The target is the thioredoxin domain of CDSP32, a chloroplast protein of Arabidopsis thaliana. Its site combines a helical face, bearing acidic side chains, a methionine and a lysine, with hydrophobic residues in the adjoining loops.

Target sequence: HEEEGIEPDQLMGDVLYYGDNHSAVVQLHGRPDVEKLIDENRTGGKLIVLDVGLKHCGPCVKVYPTVLKLSRSMSETVVFARMNGDENDSCMEFLKDMNVIEVPTFLFIRDGEIRGRYVGSGKGELIGEILRYSGV

Starting binder, a nanobody: QVQLVESGGGLVQAGGSLRLSCAASRSDSTLSSMGWYRQAPGKQRELVADIYSGGRIRYADSVKGRFTIARDNAKNTAYLQMNSLKPEDTAVYYCNAFQFGGTALLLWGQGTQVTVSS

Predicted complex (target, then binder):
């Protein structure tokens, strides 16, 4: 069971709030932000790992510290991004078009194309999938 | 369980109009999006129009200017006004609804035949 660790600006439970160190993870607020990120990384060979979640999502909160650690340690080869699908109509349109019906969903994007996805919050599984899609 | 109730299809001559309706039964909350896809024989299902609860609307290029989508969020009901119909609009039209909050909800109607004769 999750132990309660509460900050005034970090709502308890299954709500994901961005802490001091999430700045390495690109925050996306709609389809234009996703398209811009893809375009910026269309060349250069970096993998985009797009963490799709919701404002209220316990599994999303549980896996996010791992995402933060990886975003710092893998910054030379991977770009990490995060979207709350329920933030606005544009985000929800993206979830619908990508057929995201469970969260968290991690989309793996390289060379302007979505290469695959991982649905779940398993830390080891996420790391394994990132290495798989990063590999040459 | 939420279900979509569709109405309004049929046979019409080119240049004519039809209005499709789609209502979500027994939903306690506003659906995130409602809209229509269509599928002609031998073709892939394509988006015709959808409308989001916050007011965002999309149209396929092929129907822009001829079709108008609207919704009543309180009733979870969407309407598609189809004007200046062409034989190329002949297809089965499927109402679609999507919500993703506490529980993911993706619904499809049974489909309504629209046939436009020349």
């Amino acid at each position: 069971h999750e132990e309660e660790g509460i900050e005034p600006d970090q709502l308890m439970g299954d709500v994901l709030y961005y802490g001091d160190n999430h700045s390495a993870v690109v925050q996306l607020h709609g389809r234009p932000d996703v398209e811009k990120l893809i375009d910026e990384n269309r060349t250069g060979g970096k993998l985009i790992v797009l963490d799709v979640g919701l404002k209220h999502c316990g599994p999303c909160v549980k896996v996010y510290p791992t995402v933060l650690k990886l975003s710092r340690s893998m910054s030379e080869t991977v770009v990490f991004a995060r979207m709350n699908g329920d933030e606005n109509d544009s985000c929800m349109e993206f979830l619908k078009d990508m057929n995201v019906i469970e969260v968290p969903t991690f989309l793996f994007i390289r060379d302007g194309e979505i290469r695959g996805r991982y649905v779940g919050s398993g830390k080891g599984e996420l790391i394994g999938e990132i290495l798989r899609y990063s590999g040459v | 369980q939420v279900q979509l109730v569709e109405s309004g299809g049929g046979l019409v001559q080119a240049g004519g109009s039809l209005r499709l309706s789609c209502a979500a039964s027994r939903s306690d909350s506003t659906l995130s999006s409602m809209g229509w896809y269509r599928q002609a024989p031998g073709k892939q299902r394509e988006l015709v129009a959808d409308i989001y609860s916050g007011g965002r609307i999309r149209y396929a290029d092929s129907v822009k200017g001829r079709f108008t989508i609207a919704r009543d969020n309180a009733k979870n009901t969407a309407y598609l006004q189809m004007n200046s119909l062409k034989p190329e609009d002949t297809a089965v039209y499927y109402c679609n609804a999507f919500q993703f909050g506490g529980t993911a909800l993706l619904l499809w109607g049974q489909g309504t035949q629209v046939t436009v004769s020349s």

The structures and binding outcomes described here are computer predictions, not measurements. Numbering runs sequentially along each chain and follows no antibody scheme. Every mutation is made in the binder, and each mutant is compared with the parent sequence, the best design up to that point.

## Mutant 1

This mutant has phenylalanine in place of Tyr52 and alanine in place of Gly54, both in CDR2, and tyrosine in place of Phe100 in CDR3. Tyr52 rests on target Asp89, Met92 and Glu93, the Gly54 backbone hydrogen-bonds to Asp89, and Phe100 occupies a hydrophobic patch including target Leu54, Met92 and Leu95.

At first look, the mutations seem to hurt predicted binding. Positions 52 and 54 keep their contacts, but Tyr100 touches only target Asp86 and Met92, perhaps because its hydroxyl suits the patch poorly.

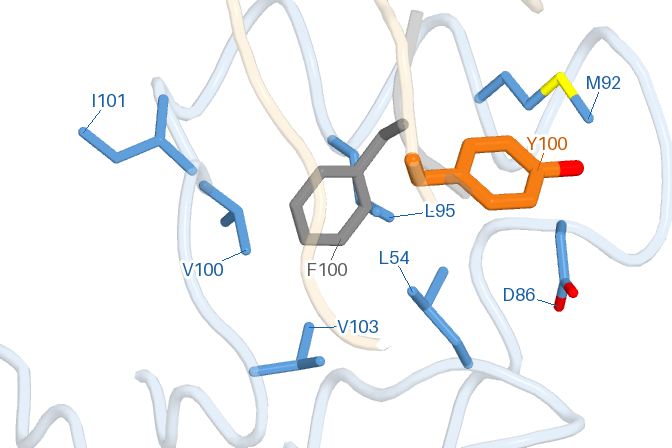
Tyrosine (orange) in place of Phe100 (gray), with target residues including Leu54, Asp86 and Met92 in blue. The close-ups each come from a single predicted structure, whose polar contacts are dashed; the text follows the consensus of the predictions, so the two can differ.

## Mutant 2

Phenylalanine in place of Tyr52 now comes with leucine in place of Phe100, on the hydrophobic patch, and phenylalanine in place of CDR3's Leu105, which has no steady contact.

Swapping these in is expected to give a stronger binder, and this becomes the parent sequence. Phe52 keeps the helix contacts, Leu100 meets target Leu54, Met92 and Leu95, and Phe105 grazes target Ile101. Leucine may fit better than a ring, though its effect is not isolated.

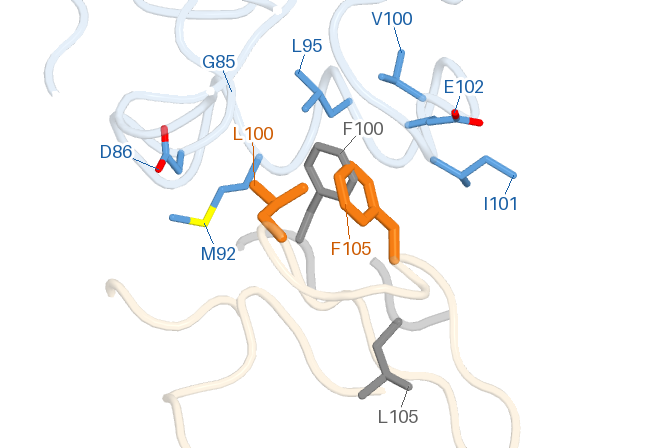
Leucine in place of Phe100 and phenylalanine in place of Leu105, with target Met92, Leu95 and Ile101.

## Mutant 3

CDR3 receives proline in place of Phe98, which lies against target Leu95 and Lys96, and phenylalanine in place of Leu100 on the patch.

As modelled, this mutant binds far more loosely. Pro98 touches target Met92, Phe100 moves to target His56, and two hydrogen bonds to the helix disappear. Proline plausibly reshapes the loop.

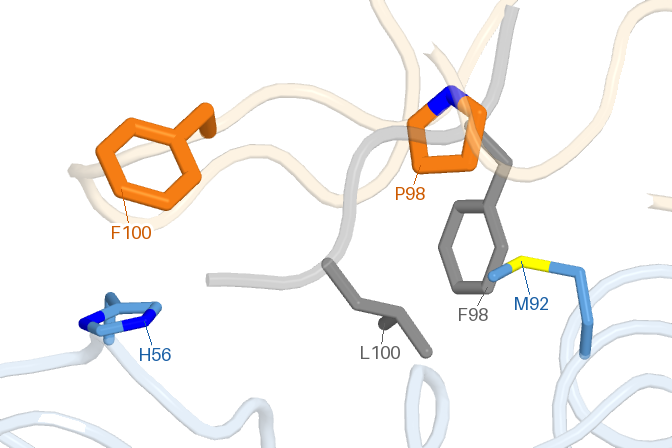
Proline at 98 and phenylalanine at 100 with target His56 and Met92, the parent overlaid on the new pose.

## Mutant 4

Here isoleucine stands in place of Phe52, arginine in place of Ser53 and phenylalanine in place of Leu100. Phe52 covers the helix, Ser53 brushes target Asp89 and Met92, and Leu100 holds the patch.

The computed verdict is a greatly impaired binder, with no reliable pose. Losing the flat ring at 52 while enlarging its neighbour may spoil the fit.

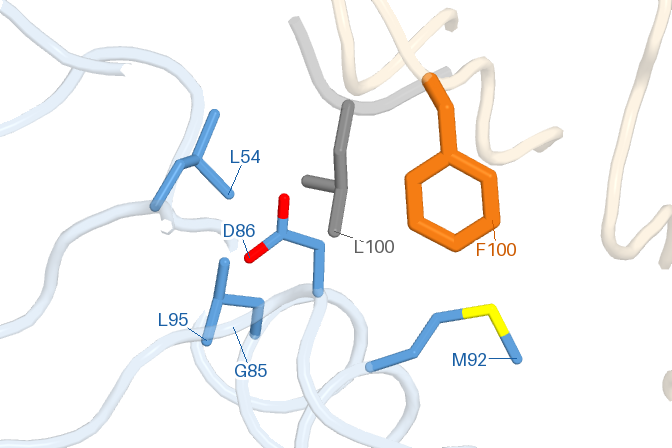
Phenylalanine in place of Leu100, with target Leu54, Met92 and Leu95.

## Mutant 5

Tryptophan in place of Phe98 accompanies phenylalanine in place of Leu100. Both outgoing residues touch target Leu95.

The pair appears to hurt predicted binding. Trp98 contacts only target Lys96, while Phe100 keeps leucine's partners. The two large rings may compete for room.

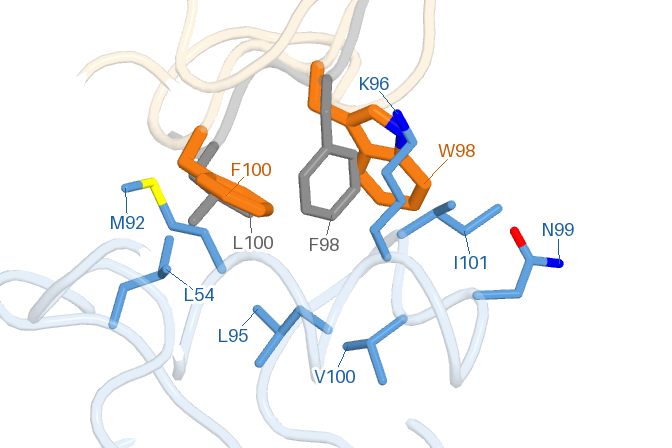
Tryptophan at 98 and phenylalanine at 100, with target Leu54, Leu95 and Lys96.

## Mutant 6

The mutations are leucine in place of Phe52, glycine in place of Arg56 and glutamine in place of Phe105. Beside Phe52 on the helix, Arg56 contacts target Asp89 and forms a salt bridge with Glu93; Phe105 skims target Ile101.

These swaps are predicted to leave a much weaker binder, and no dependable complex emerges. CDR2 probably loses too much contact surface.

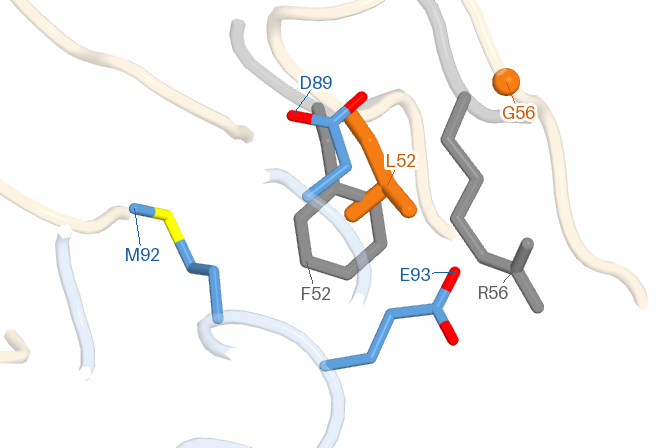
Leucine at 52 and glycine at 56, with target Asp89, Met92 and Glu93.

## Mutant 7

This mutant carries asparagine in place of CDR1's Ser32, tryptophan in place of Phe98 and glycine in place of Ala104. Ser32 just reaches target Met92, Phe98 lies on target Leu95 and Lys96, and Ala104 has no lasting contact.

In the model it binds more tightly, and it becomes the parent sequence. Asn32 settles against target Met92, and Gly104 brushes target Ile101 and Glu102. Trp98 spans target Met92, Leu95 and Lys96 and hydrogen-bonds to the target's Val100 backbone. Its indole NH, which phenylalanine lacks, may help when leucine at 100 leaves room, but the credit belongs to the set.

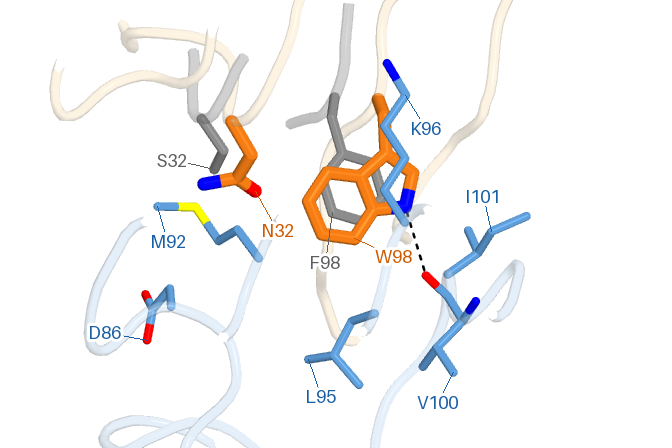
Tryptophan at 98 and asparagine at 32, with target Met92, Lys96 and Val100.

## Mutant 8

Asparagine in place of Gly54 joins tyrosine in place of Arg58 and methionine in place of Leu106. Gly54 hydrogen-bonds to target Asp89, Arg58 pairs with target Glu93 and Asp97, and Leu106 touches target Ile101.

The predicted verdict is severe impairment. The pose shifts, and although Met106 retains target Ile101, Asn54 and Tyr58 lose steady contact. Weakened attachment to the acidic helix is the likely cause.

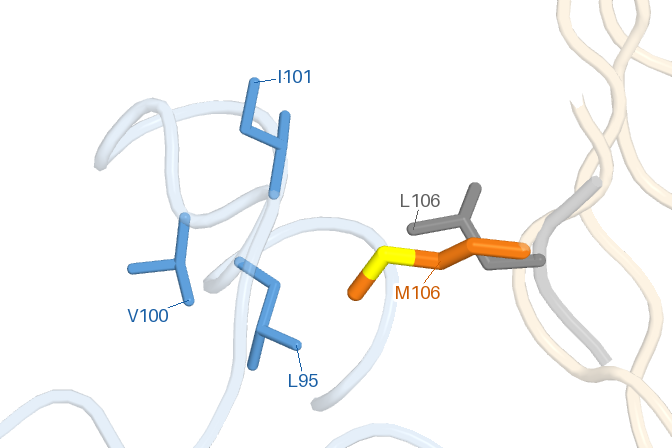
Methionine in place of Leu106 with target Ile101, the parent overlaid on the new pose.

## Mutant 9

Aspartate in place of Asn32, which touches target Met92, comes with asparagine in place of Arg58, the partner of target Glu93 and Asp97.

Modelled binding seems to suffer greatly. Asp32 keeps its contact, but Asn58 offers only a hydrogen bond to target Glu93. Both mutations make the binder more negative, which probably suits this acidic surface poorly.

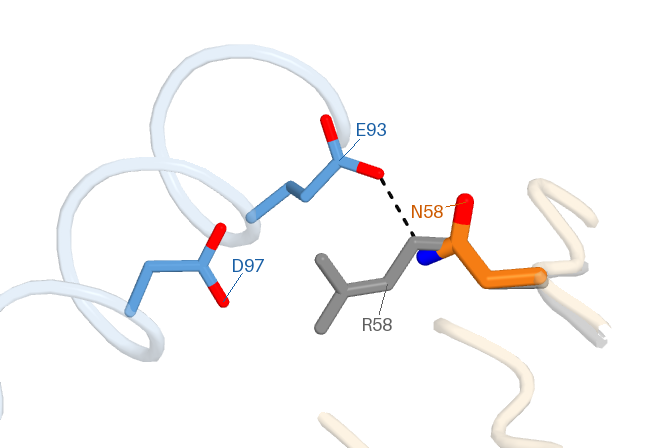
Asparagine in place of Arg58, with target Glu93 and Asp97.

## Mutant 10

Leucine stands in place of both Phe52 and Phe105. The first ring now spans target Asp89, Met92, Glu93 and Lys96, while the second grazes target Ile101.

The exchange is expected to leave a far weaker binder. Leu105 gains contacts with target Ile101 and Glu102, but Leu52 loses target Glu93 and Lys96, and binder Asn96 and Trp98 lose their hydrogen bonds. A broad ring at 52 may steady the surrounding interface.

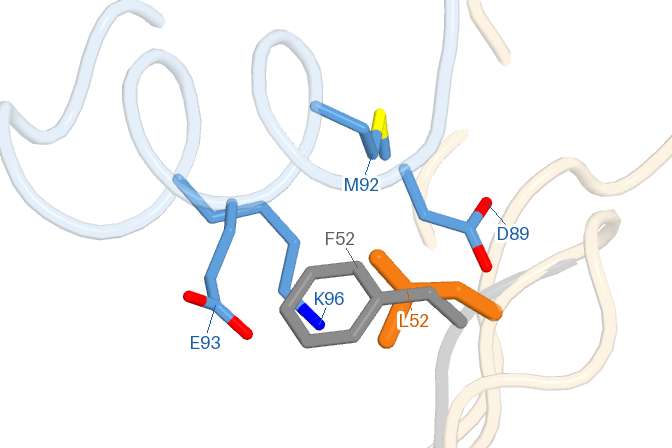
Leucine in place of Phe52, with target Asp89, Met92, Glu93 and Lys96.

## Mutant 11

This mutant has tyrosine in place of Ser33, lysine in place of Asp50 and glutamate in place of Gly104. Ser33 and Asp50 hold target Lys96 by a hydrogen bond and a salt bridge; Gly104 lies near target Glu102.

It is computed to bind far more loosely, without a trustworthy pose. Like charges could repel at both 50 and 104, and tyrosine may crowd the target's lysine.

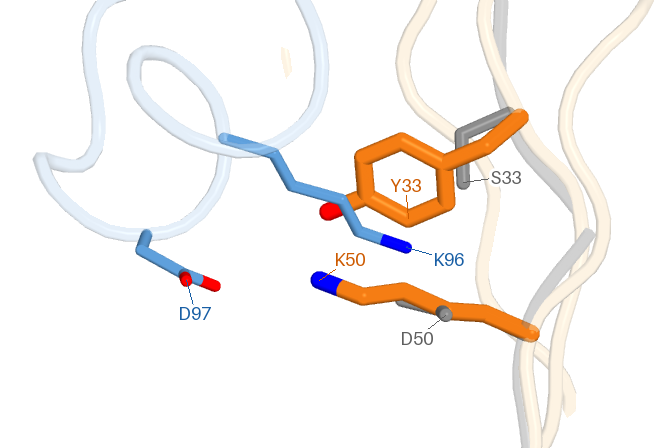
Tyrosine at 33 and lysine at 50, overlaid on the parent's pose, with target Lys96 and Asp97.

## Mutant 12

Arginine in place of the helix-covering Phe52 accompanies isoleucine in place of Gly104 and leucine in place of Phe105, two residues that skim target Ile101.

The model's verdict is a badly impaired binder. Arg52 pairs with target Glu93 but approaches the positive target Lys96, which loses its salt bridge to binder Asp50 as the pose shifts. New CDR3 packing apparently cannot compensate.

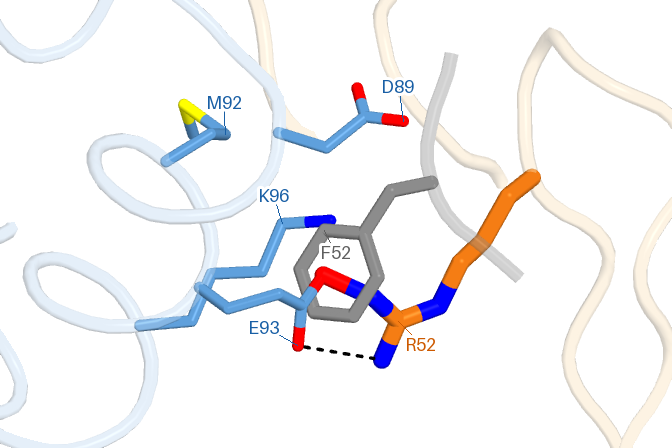
Arginine in place of Phe52, with target Glu93 and Lys96.

## Mutant 13

Three starting residues return: phenylalanine in place of Trp98 and of Leu100, and alanine in place of Gly104. Trp98 hydrogen-bonds to target Val100, Leu100 sits among target Leu54, Gly85, Val100, Ile101 and Val103, and Gly104 makes only light contact.

The reversions seem to hurt predicted binding. Phe98 cannot make the indole's bond, Phe100 leans toward target Met92 and Leu95, and binder Gly101 loses its backbone bond to target Ile101. CDR3 probably follows the target loop less closely.

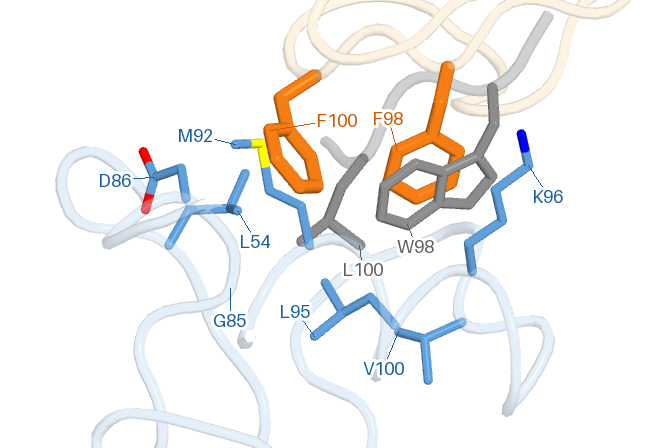
Phenylalanines in place of Trp98 and Leu100, with target Leu54, Leu95 and Val100.

## Mutant 14

CDR2 takes histidine in place of Phe52, alanine in place of Gly55 and tyrosine in place of Arg56. All three outgoing residues contact target Asp89, the last two through backbone hydrogen bonds.

Swapping them is predicted to give a much weaker binder, whose placement is uncertain. The turn may need glycine's flexibility, and histidine offers less hydrophobic surface.

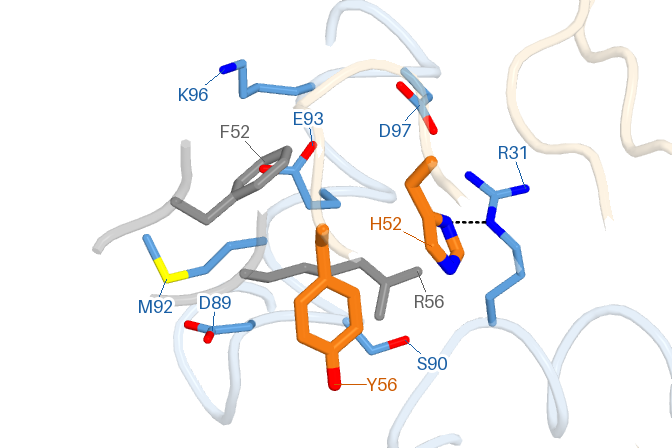
Histidine at 52 and tyrosine at 56, with target Asp89, Met92 and Glu93.

## Mutant 15

Tyrosine in place of Ser53, which brushes the helix, comes with aspartate in place of Trp98, which covers target Met92, Leu95 and Lys96.

This mutant is expected to bind far more loosely, and it finds no convincing pose. A small charged group probably cannot replace the indole's packing, though the bulky tyrosine may also contribute.

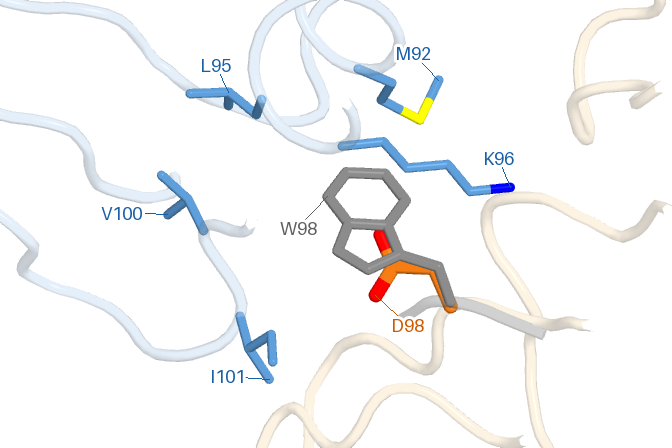
Aspartate in place of Trp98, overlaid on the parent's pose, with target Met92, Leu95 and Lys96.

## Mutant 16

Glutamate stands in place of both Asn96 and Trp98, and isoleucine in place of Leu100. The first two engage target Lys96, and the third nestles against the target loops.

The computed verdict is an impaired binder. Glu96 forms a salt bridge with target Lys96, which loses its hydrogen bond to binder Ser33. Glu98 touches target Lys96 and Ile101, and Ile100 touches target Leu54 and Leu95. The added ion pair seemingly fails to offset the lost packing.

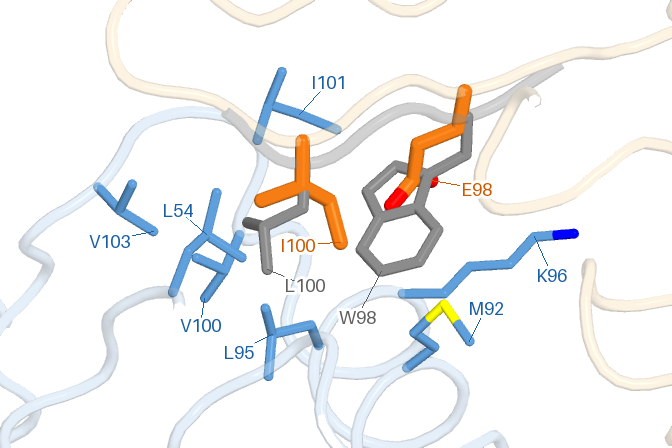
Glutamate at 98 and isoleucine at 100, with target Leu54, Leu95 and Lys96.

## Mutant 17

The mutations are asparagine in place of Asp50, proline in place of Gly54 and aspartate in place of Gly55. Asp50 pairs with target Lys96, and both glycines hydrogen-bond to target Asp89.

Predicted binding appears to fall sharply, with no credible pose. Each change could contribute: asparagine lacks the charge, proline lacks a backbone NH, and aspartate would face another acid.

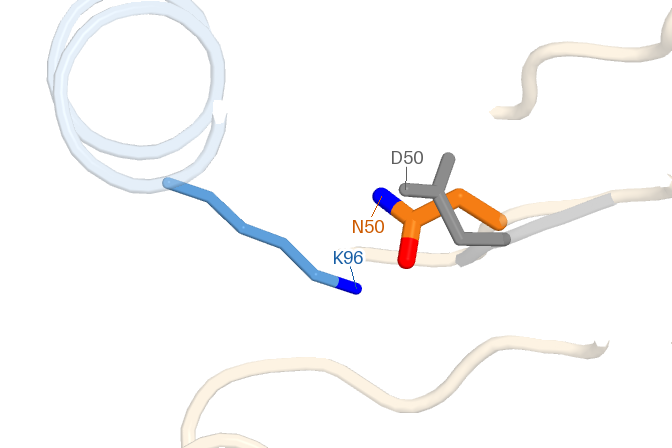
Asparagine in place of Asp50, overlaid on the parent's pose, with target Lys96.

## Mutant 18

Serine in place of Arg56 accompanies valine in place of CDR3's Gly102. Arg56 engages target Asp89 and Glu93, while Gly102 grazes target Glu102 and Val103.

Swapping these in is predicted to give a stronger binder, and both are kept. Ser56 preserves the backbone bond to target Asp89 and hydrogen-bonds to target Glu93, which loses its salt bridges to binder positions 56 and 58. Val102 reaches target Cys57 and Pro59, and this new hydrophobic contact may outweigh the loss.

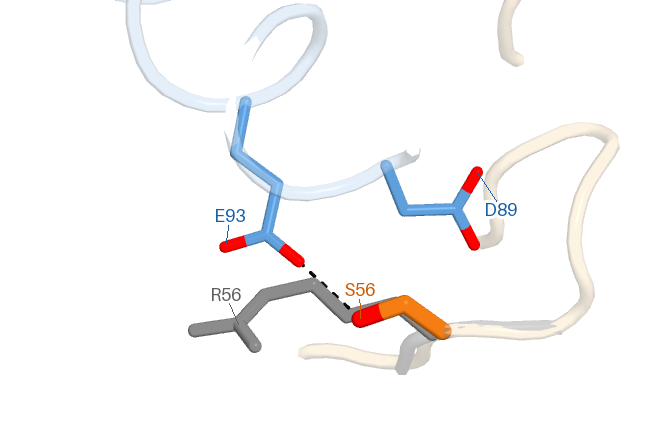
Serine in place of Arg56, with target Asp89 and Glu93.

## What the site favors

Mutant 18 is the best design overall, with predicted binding far better than the start. It carries Asn32, Phe52, Ser56, Trp98, Leu100, Val102, Gly104 and Phe105.

Final sequence: QVQLVESGGGLVQAGGSLRLSCAASRSDSTLNSMGWYRQAPGKQRELVADIFSGGSIRYADSVKGRFTIARDNAKNTAYLQMNSLKPEDTAVYYCNAWQLGVTGFLLWGQGTQVTVSS

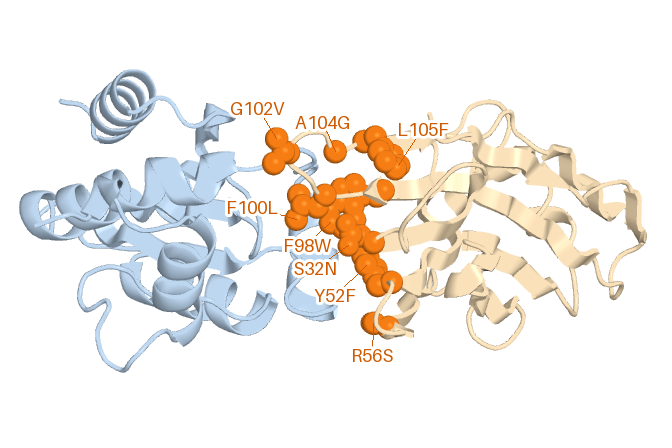
The final complex, with the target pale blue, the binder pale orange and side chains that differ from the start as orange spheres.

Because no mutation is tested alone, preferences at single positions are inferences. Along the helix, the predictions favor phenylalanine at binder position 52, glycines at 54 and 55 presenting their backbone to target Asp89, and arginine at 58 opposite target Asp97. Serine suffices at 56. Binder Ser33, Asp50 and Asn96 supply polar partners for target Lys96.

In CDR3, the predictions favor tryptophan at 98 together with leucine at 100, backbone pairing through Gly101, and a small hydrophobic side chain at 102. They disfavor aliphatic or charged replacements at 52, rings at 100, proline or acids at 98, larger residues in the glycine turn, and loss of the charges at 50 and 58.